Engineer: The target is a putative pre-16S rRNA nuclease from candidate phyla bacteria, possibly just one domain of it. The site mixes greasy helical side chains with charged ones, beside a short strand. How does a binder cover the hydrocarbon while accommodating the charges?

The target sequence is: MRIMAIDYGKKRVGIAISDSLCVISQPLLTLKAKSQKDLIARLKCIIEENNVGFVIVGNPLSHKGELTEMSQEIHRFLKKFRTSIDIKVKLWDERFTSRYALKIMKDIGLKKQKDKIDQIAASIMLDEYLKSQPARTI

The starting minibinder, 68 residues long, is: PSIAEIEAKLKRAEAKYDETLDRMDFIMSQKNSYKDSKSYSEFLELRRLLVSYAEEIIRLRKELKAAQ

Here is the predicted structure of the unmutated complex.
């Protein structure tokens, strides 16, 4: 099974997936959904097509650990996700690893490449999650 | 350094950032790009460079603002 990372945003949602051994991460696509309902339906298709068994969602806390309006939006998303898709999902806190780098990349403002940035950001987050886990096979 | 020098450095860093993204996009569009260890190693290096150029751009933008 593969692990999926979701870089959640109101306008764009960046997606990355692992390999079947959960060792490497790769950008997959960026979703521009009309609603959370539409987003969840599209995610369900991607999860099934890619044999995903576990999902992480980035937590957009500030560098001070404060909850943001976006953090509240993500909690609403997770509530709907959990009722609609029978898969384990975890809110992943990136505060101490690559959060600053991801913020910089998104803040650069090179408009034509934002979809690629969101996917790459998701892949960085997933890579750090994979490296933070104990080895599953030795 | 002058405002013109900072602006020139900023333009070069932004161009390198864009170039790095284009190279990464090419790798991401290849089928089985992550099965080849060389392609995956190249992707990881480009990802590191992207972060480095982004950091440089932010530093230069701050420096430019302070000089104005």
């Amino acid at each position: 099974m593969r692990i999926m990372a979701i870089d959640y945003g109101k306008k764009r949602v960046g997606i990355a997936i692992s390999d079947s051994l959960c060792v490497i991460s790769q950008p997959l696509l960026t979703l521009k959904a009309k609603s959370q309902k539409d987003l969840i339906a599209r995610l369900k298709c991607i999860i099934e097509e890619n044999n995903v068994g576990f999902v992480i969602v980035g937590n957009p806390l500030s560098h001070k650990g404060e909850l943001t309006e976006m953090s509240q939006e993500i909690h609403r998303f997770l509530k709907k996700f959990r009722t609609s898709i029978d898969i384990k999902v975890k809110l992943w806190d990136e505060r101490f690893t690559s959060r600053y780098a991801l913020k910089i990349m998104k803040d650069i403002g090179l408009k034509k490449q934002k979809d690629k940035i969101d996917q790459i950001a998701a892949s960085i987050m997933l890579d750090e999650y994979l490296k933070s886990q104990p080895a599953r096979t030795i | 350094p002058s405002i013109a020098e900072i602006e020139a450095k900023l333009k070069r860093a932004e161009a390198k950032y864009d170039e790095t993204l284009d190279r990464m996009d090419f790798i991401m569009s290849q089928k089985n790009s992550y099965k080849d260890s060389k392609s995956y190693s190249e992707f990881l290096e480009l990802r590191r460079l992207l972060v480095s150029y982004a950091e440089e751009i932010i530093r230069l933008r701050k420096e430019l603002k302070a000089a104005q």

Analyst: It lays two helices and their connecting loop across that surface. All structures and binding outcomes here are computed predictions, with no measured affinities behind them.

Engineer: Each round alters the working design, the best binder so far. What does p.Phe43Tyr do?

Analyst: Predicted binding is essentially unchanged. In the binder's second helix, either ring rests on target Pro27, and the added hydroxyl finds no steady partner. Binder Met28 and Leu50 lose touch with target Ile120, at no evident net cost. Phe43 stays.

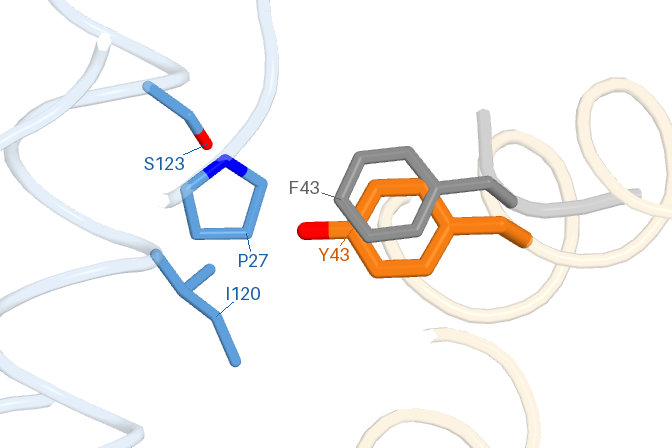
The p.Phe43Tyr replacement near target Pro27, Ile120 and Ser123, with the old side chain gray, the new one orange and target residues blue. Only one of the repeated predictions is pictured each time, with dashes for its possible hydrogen bonds; the text goes by what most predictions agree on, which may be fewer bonds.

Engineer: What about p.Leu21Gln, in the first helix?

Analyst: The modelled interaction gets much weaker. Binder Leu21 lies against target Gln113 and Ile117, whereas the glutamine variant cannot be placed reliably. A polar amide is probably a poor cover for the isoleucine's hydrocarbon, so the working design keeps leucine.

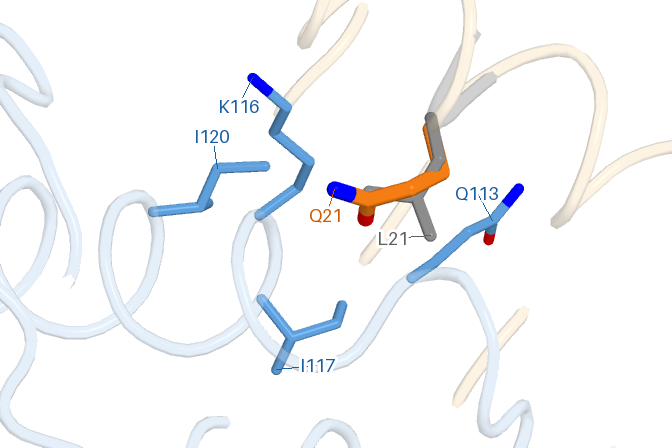
The p.Leu21Gln replacement, overlaid on the earlier pose, with target Gln113, Lys116, Ile117 and Ile120.

Engineer: How does p.Met24Gln + p.Tyr34Thr fare?

Analyst: The pair is inferior by the score and is dropped. Binder Met24, in the first helix, touches target Ile120, and Tyr34, in the loop, leans on target Gln26. The variant has no dependable pose. Added polarity at one position or a lost ring at the other could be responsible, but this round cannot separate them.

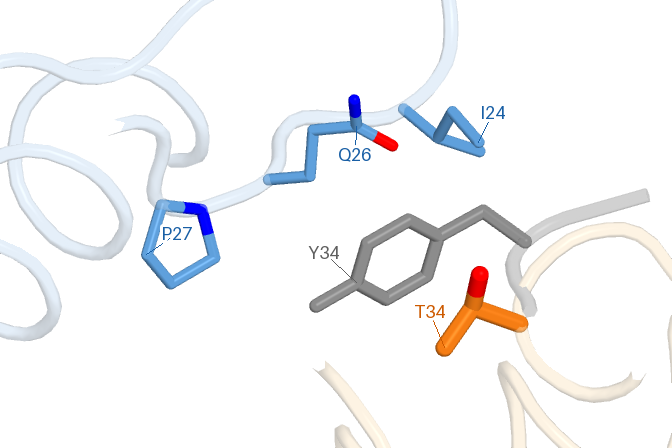
The p.Tyr34Thr replacement, overlaid on the earlier pose, with target Ile24, Gln26 and Pro27.

Engineer: And p.Leu50Glu, in the second helix?

Analyst: Predicted binding is far weaker, so Leu50 remains. It nestles against target Met105 and Ile120, while with glutamate the binder's placement becomes uncertain. A carboxylate there would likely have to shed water with no opposite charge to compensate.

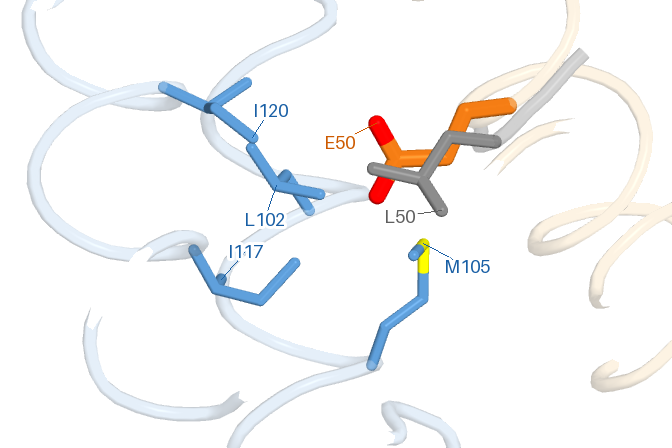
The p.Leu50Glu replacement amid target Leu102, Met105, Ile117 and Ile120.

Engineer: What happens with p.Met24Tyr?

Analyst: The modelled interaction gets weaker, and the replacement is not kept. Methionine's contact with target Ile120 gives way to a complex too uncertain to interpret. Perhaps a broad, rigid ring cannot fit where a slender, flexible chain does.

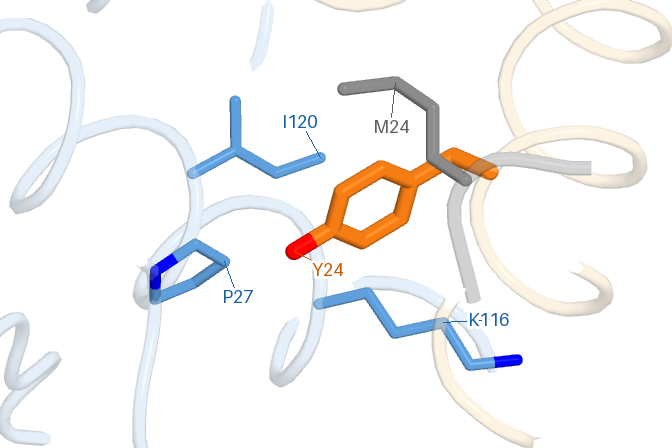
The p.Met24Tyr replacement beside target Pro27, Lys116 and Ile120.

Engineer: How does p.Leu21Val compare?

Analyst: It is about level by the score. Valine meets the same target residues as leucine, Gln113 and Ile117, despite being a carbon shorter. Set beside the glutamine result, this suggests that nonpolar character matters more here than exact size. With nothing gained, Leu21 stays.

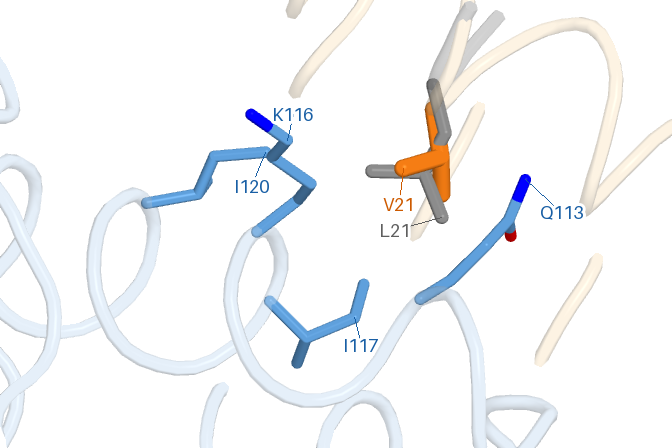
The p.Leu21Val replacement with target Gln113, Lys116, Ile117 and Ile120.

Engineer: What comes of p.Tyr34Phe?

Analyst: Predicted binding is stronger, and this becomes the working design. Without its hydroxyl, the loop's ring keeps target Gln26 and also reaches Pro27. Proline offers a good surface for an aromatic ring, which may explain the gain.

More distant contacts change too. Binder Asp18 forms a salt bridge with target Lys112, and binder Leu21 touches target Lys114. Meanwhile binder Tyr17 leaves target Leu110, and binder Leu50 leaves target Ile120, so the benefit need not be purely local.

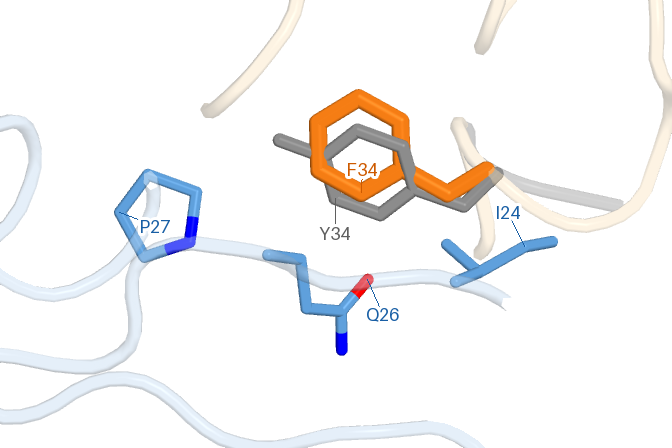
The p.Tyr34Phe replacement beside target Ile24, Gln26 and Pro27.

Engineer: With Phe34 in place, what does p.Leu50Arg do?

Analyst: That variant is far inferior by the score and is set aside. Leucine at this point rests on target Met105, while arginine yields no trustworthy arrangement. Since glutamate also fares badly, the likely trouble is charge of either sign on a nonpolar patch.

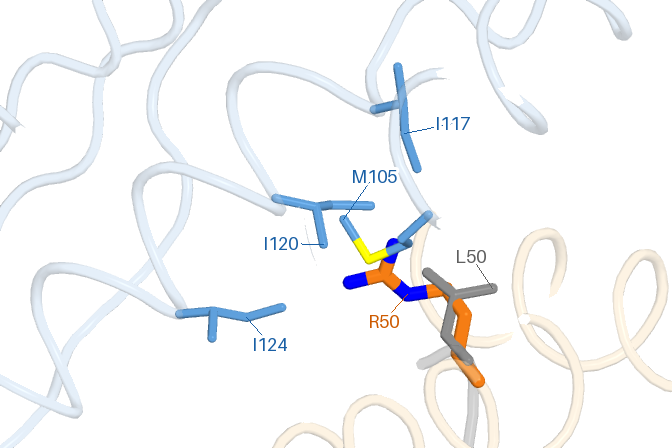
The p.Leu50Arg replacement, overlaid on the earlier pose, with target Met105, Ile117, Ile120 and Ile124.

Engineer: What about p.Ser29Asp + p.Glu55Asp?

Analyst: The modelled interaction gets stronger, and both replacements carry forward. Binder Ser29, in the first helix, has no lasting target contact, but Asp29 forms a salt bridge with target Lys116. In the second helix, Glu55 only grazes target Ala101 and Ile104, and the shorter Asp55 has no steady partner. Elsewhere, binder Arg47 gains contact with target Ile120, and binder Asp18 loses target Lys112.

The new charge pair is a plausible explanation, but neither replacement appears alone, so neither can take the credit.

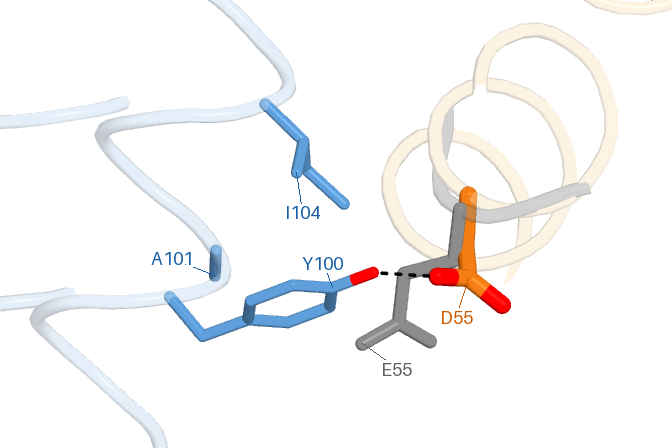
The p.Glu55Asp replacement near target Tyr100, Ala101 and Ile104.

Engineer: What is the result of p.Arg47Pro?

Analyst: Predicted binding is much weaker, and Arg47 is retained. From the binder's second helix, it lays its chain along target Ile120 and Ile124, hydrogen-bonds to the backbone of Ser123 and forms a salt bridge with Asp127. The proline variant has no reliable pose. Proline can supply neither polar interaction, and it lacks the backbone NH that a helix uses, so it may also distort the binder.

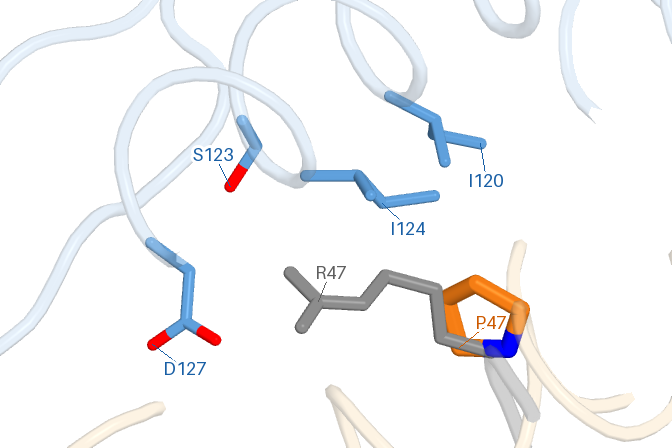
The p.Arg47Pro replacement facing target Ile120, Ser123, Ile124 and Asp127.

Engineer: And p.Met24Ile?

Analyst: It is inferior by the score, so methionine stays. Isoleucine still touches target Ile120, but binder Met28, a helical turn away, no longer does. Being nonpolar is apparently not enough at position 24. Together with the tyrosine result, this suggests a preference for an unbranched, adaptable chain.

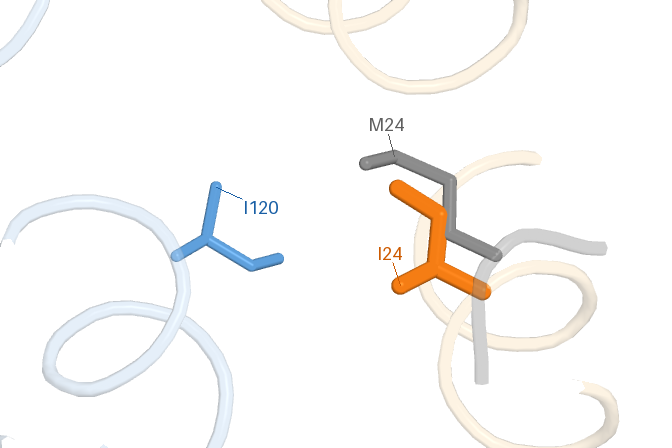
The p.Met24Ile replacement next to target Ile120.

Engineer: What does p.Phe43Tyr do in the present working design?

Analyst: This time the modelled interaction gets weaker, and Phe43 is kept. The ring still sits on target Pro27, and the hydroxyl now hydrogen-bonds to target Ser123. However, binder Arg47 loses its hydrogen bond to that serine's backbone. The exchange may be unfavorable, which would fit the earlier neutral result, when Arg47 had no such bond to lose. A replacement's effect can depend on the rest of the design.

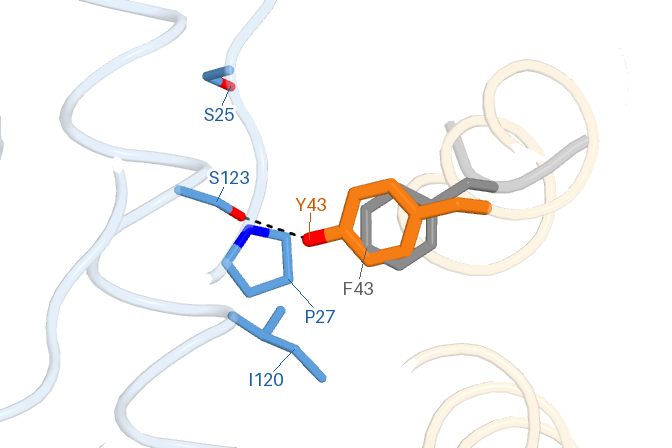
The p.Phe43Tyr replacement with target Ser25, Pro27, Ile120 and Ser123.

Engineer: How does p.Leu50Lys fare?

Analyst: Predicted binding is far weaker, and leucine stays. In this working design, Leu50 only brushes target Met105, Ile117 and Ile120, yet lysine leaves the complex without a credible pose. Such light contacts hardly explain so large a loss. As with glutamate and arginine, the cost probably lies in putting a charge among nonpolar neighbors.

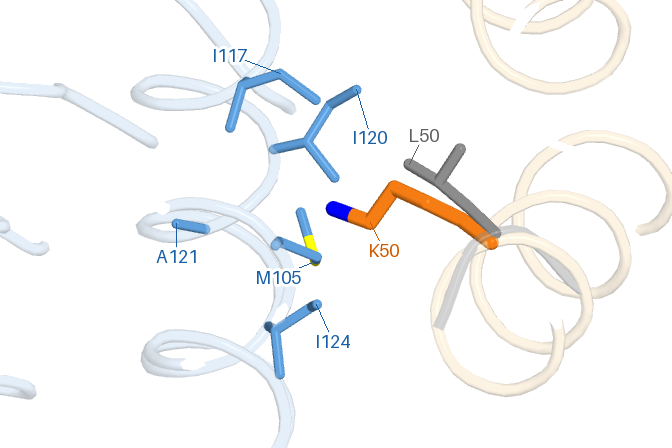
The p.Leu50Lys replacement, overlaid on the earlier pose, with target Met105, Ile117, Ile120, Ala121 and Ile124.

Engineer: What about p.Tyr17Phe, in the first helix?

Analyst: It is superior by the score and joins the working design. Binder Tyr17 hydrogen-bonds to the backbone of target Met105 in the starting design, but by now it only leans on Ile108. Phe17 instead settles against target Leu102, Met105 and Ile117. Removing a hydroxyl that no longer has a target partner seems to let the ring enter this greasy cluster.

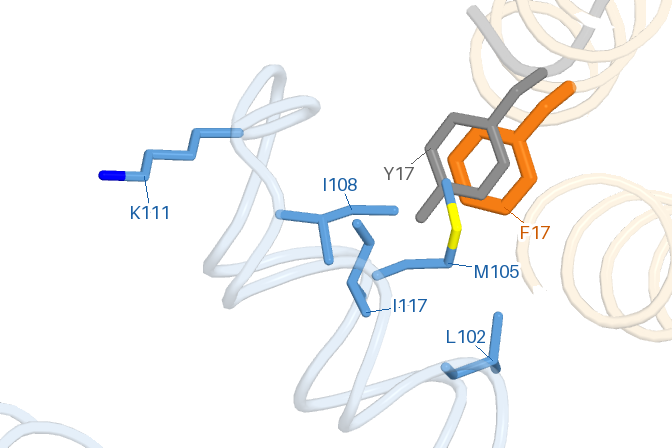
The p.Tyr17Phe replacement among target Leu102, Met105, Ile108, Lys111 and Ile117.

Engineer: What follows from p.Tyr40Asp + p.Asp55Met?

Analyst: The modelled interaction gets much weaker, and neither is adopted. Binder Tyr40, in the second helix, covers target Ile24 and hydrogen-bonds to the backbone of Ser25, whereas Asp40 holds no steady contact. Binder Asp55 just skims target Ala101, and Met55 does little more, skimming Thr97 as well.

The whole binder also shifts. Its Phe17 trades target Leu102 for Ile108, while its Leu21 and Asp22 move from target Gln113 to Lys114, where Asp22 makes a salt bridge. Losing the tyrosine's hold on the strand is a reasonable suspect, although the paired replacements leave that unproven.

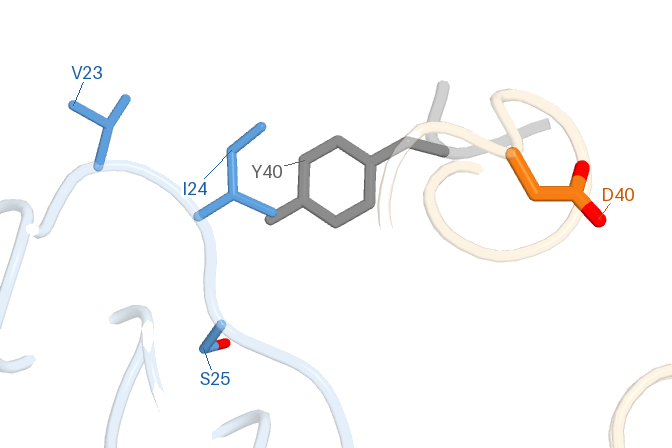
The p.Tyr40Asp replacement beside target Val23, Ile24 and Ser25.

Engineer: And p.Leu21Arg?

Analyst: The variant is far inferior by the score, so Leu21 stays. Arginine keeps contact with target Ile117 but touches Lys112 in place of Gln113. Binder Asp22 loses its hydrogen bond to target Gln113, and binder Asp25 loses its salt bridge with target Lys116. A positive charge near these lysines may unsettle the neighboring polar contacts. That fits a position where valine is tolerated and glutamine is not.

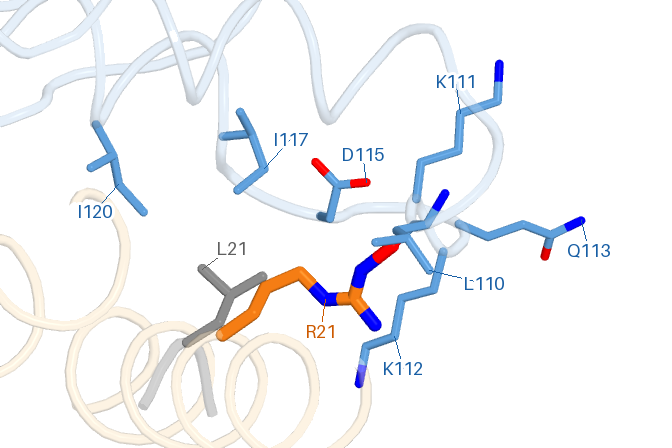
The p.Leu21Arg replacement near target Lys112, Gln113, Ile117 and Ile120.

Engineer: Which design is best overall?

Analyst: The one carrying p.Tyr17Phe + p.Ser29Asp + p.Tyr34Phe + p.Glu55Asp. Its predicted binding is far stronger than the starting design's, and its interface is modelled with confidence.

Its sequence is: PSIAEIEAKLKRAEAKFDETLDRMDFIMDQKNSFKDSKSYSEFLELRRLLVSYADEIIRLRKELKAAQ

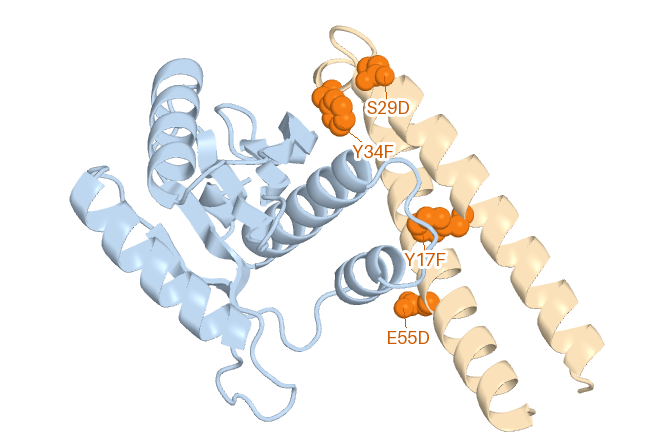
The whole final complex, with the target pale blue, the binder pale orange and the side chains that differ from the start as orange spheres.

Engineer: So what does this target want from a binder?

Analyst: The predictions favor nonpolar cover for target Leu102, Met105, Ile117 and Ile120. On the binder, that means phenylalanine at 17, leucine or valine at 21, flexible methionine at 24 and leucine at 50. Binder Met28, Val51, Ala54, Ile57 and Ile58 extend the cover, though no round varies them. Along the target's stretch from Ile24 to Pro27, the favored design uses aromatic rings: Phe34, Phe43 and Tyr40, whose hydrogen bond reaches the strand's backbone.

Charges appear to belong where they have partners. Binder Arg47 pairs with target Asp127, binder Asp25 and Asp29 pair with target Lys116, and binder Asp22 hydrogen-bonds to target Gln113.

The predictions argue against charge at 50, polar or positive side chains at 21, tyrosine or isoleucine at 24, and proline at 47. They also favor leaving the hydroxyl off the rings at 17 and 34, and off the ring at 43 where it would compete with Arg47 for target Ser123.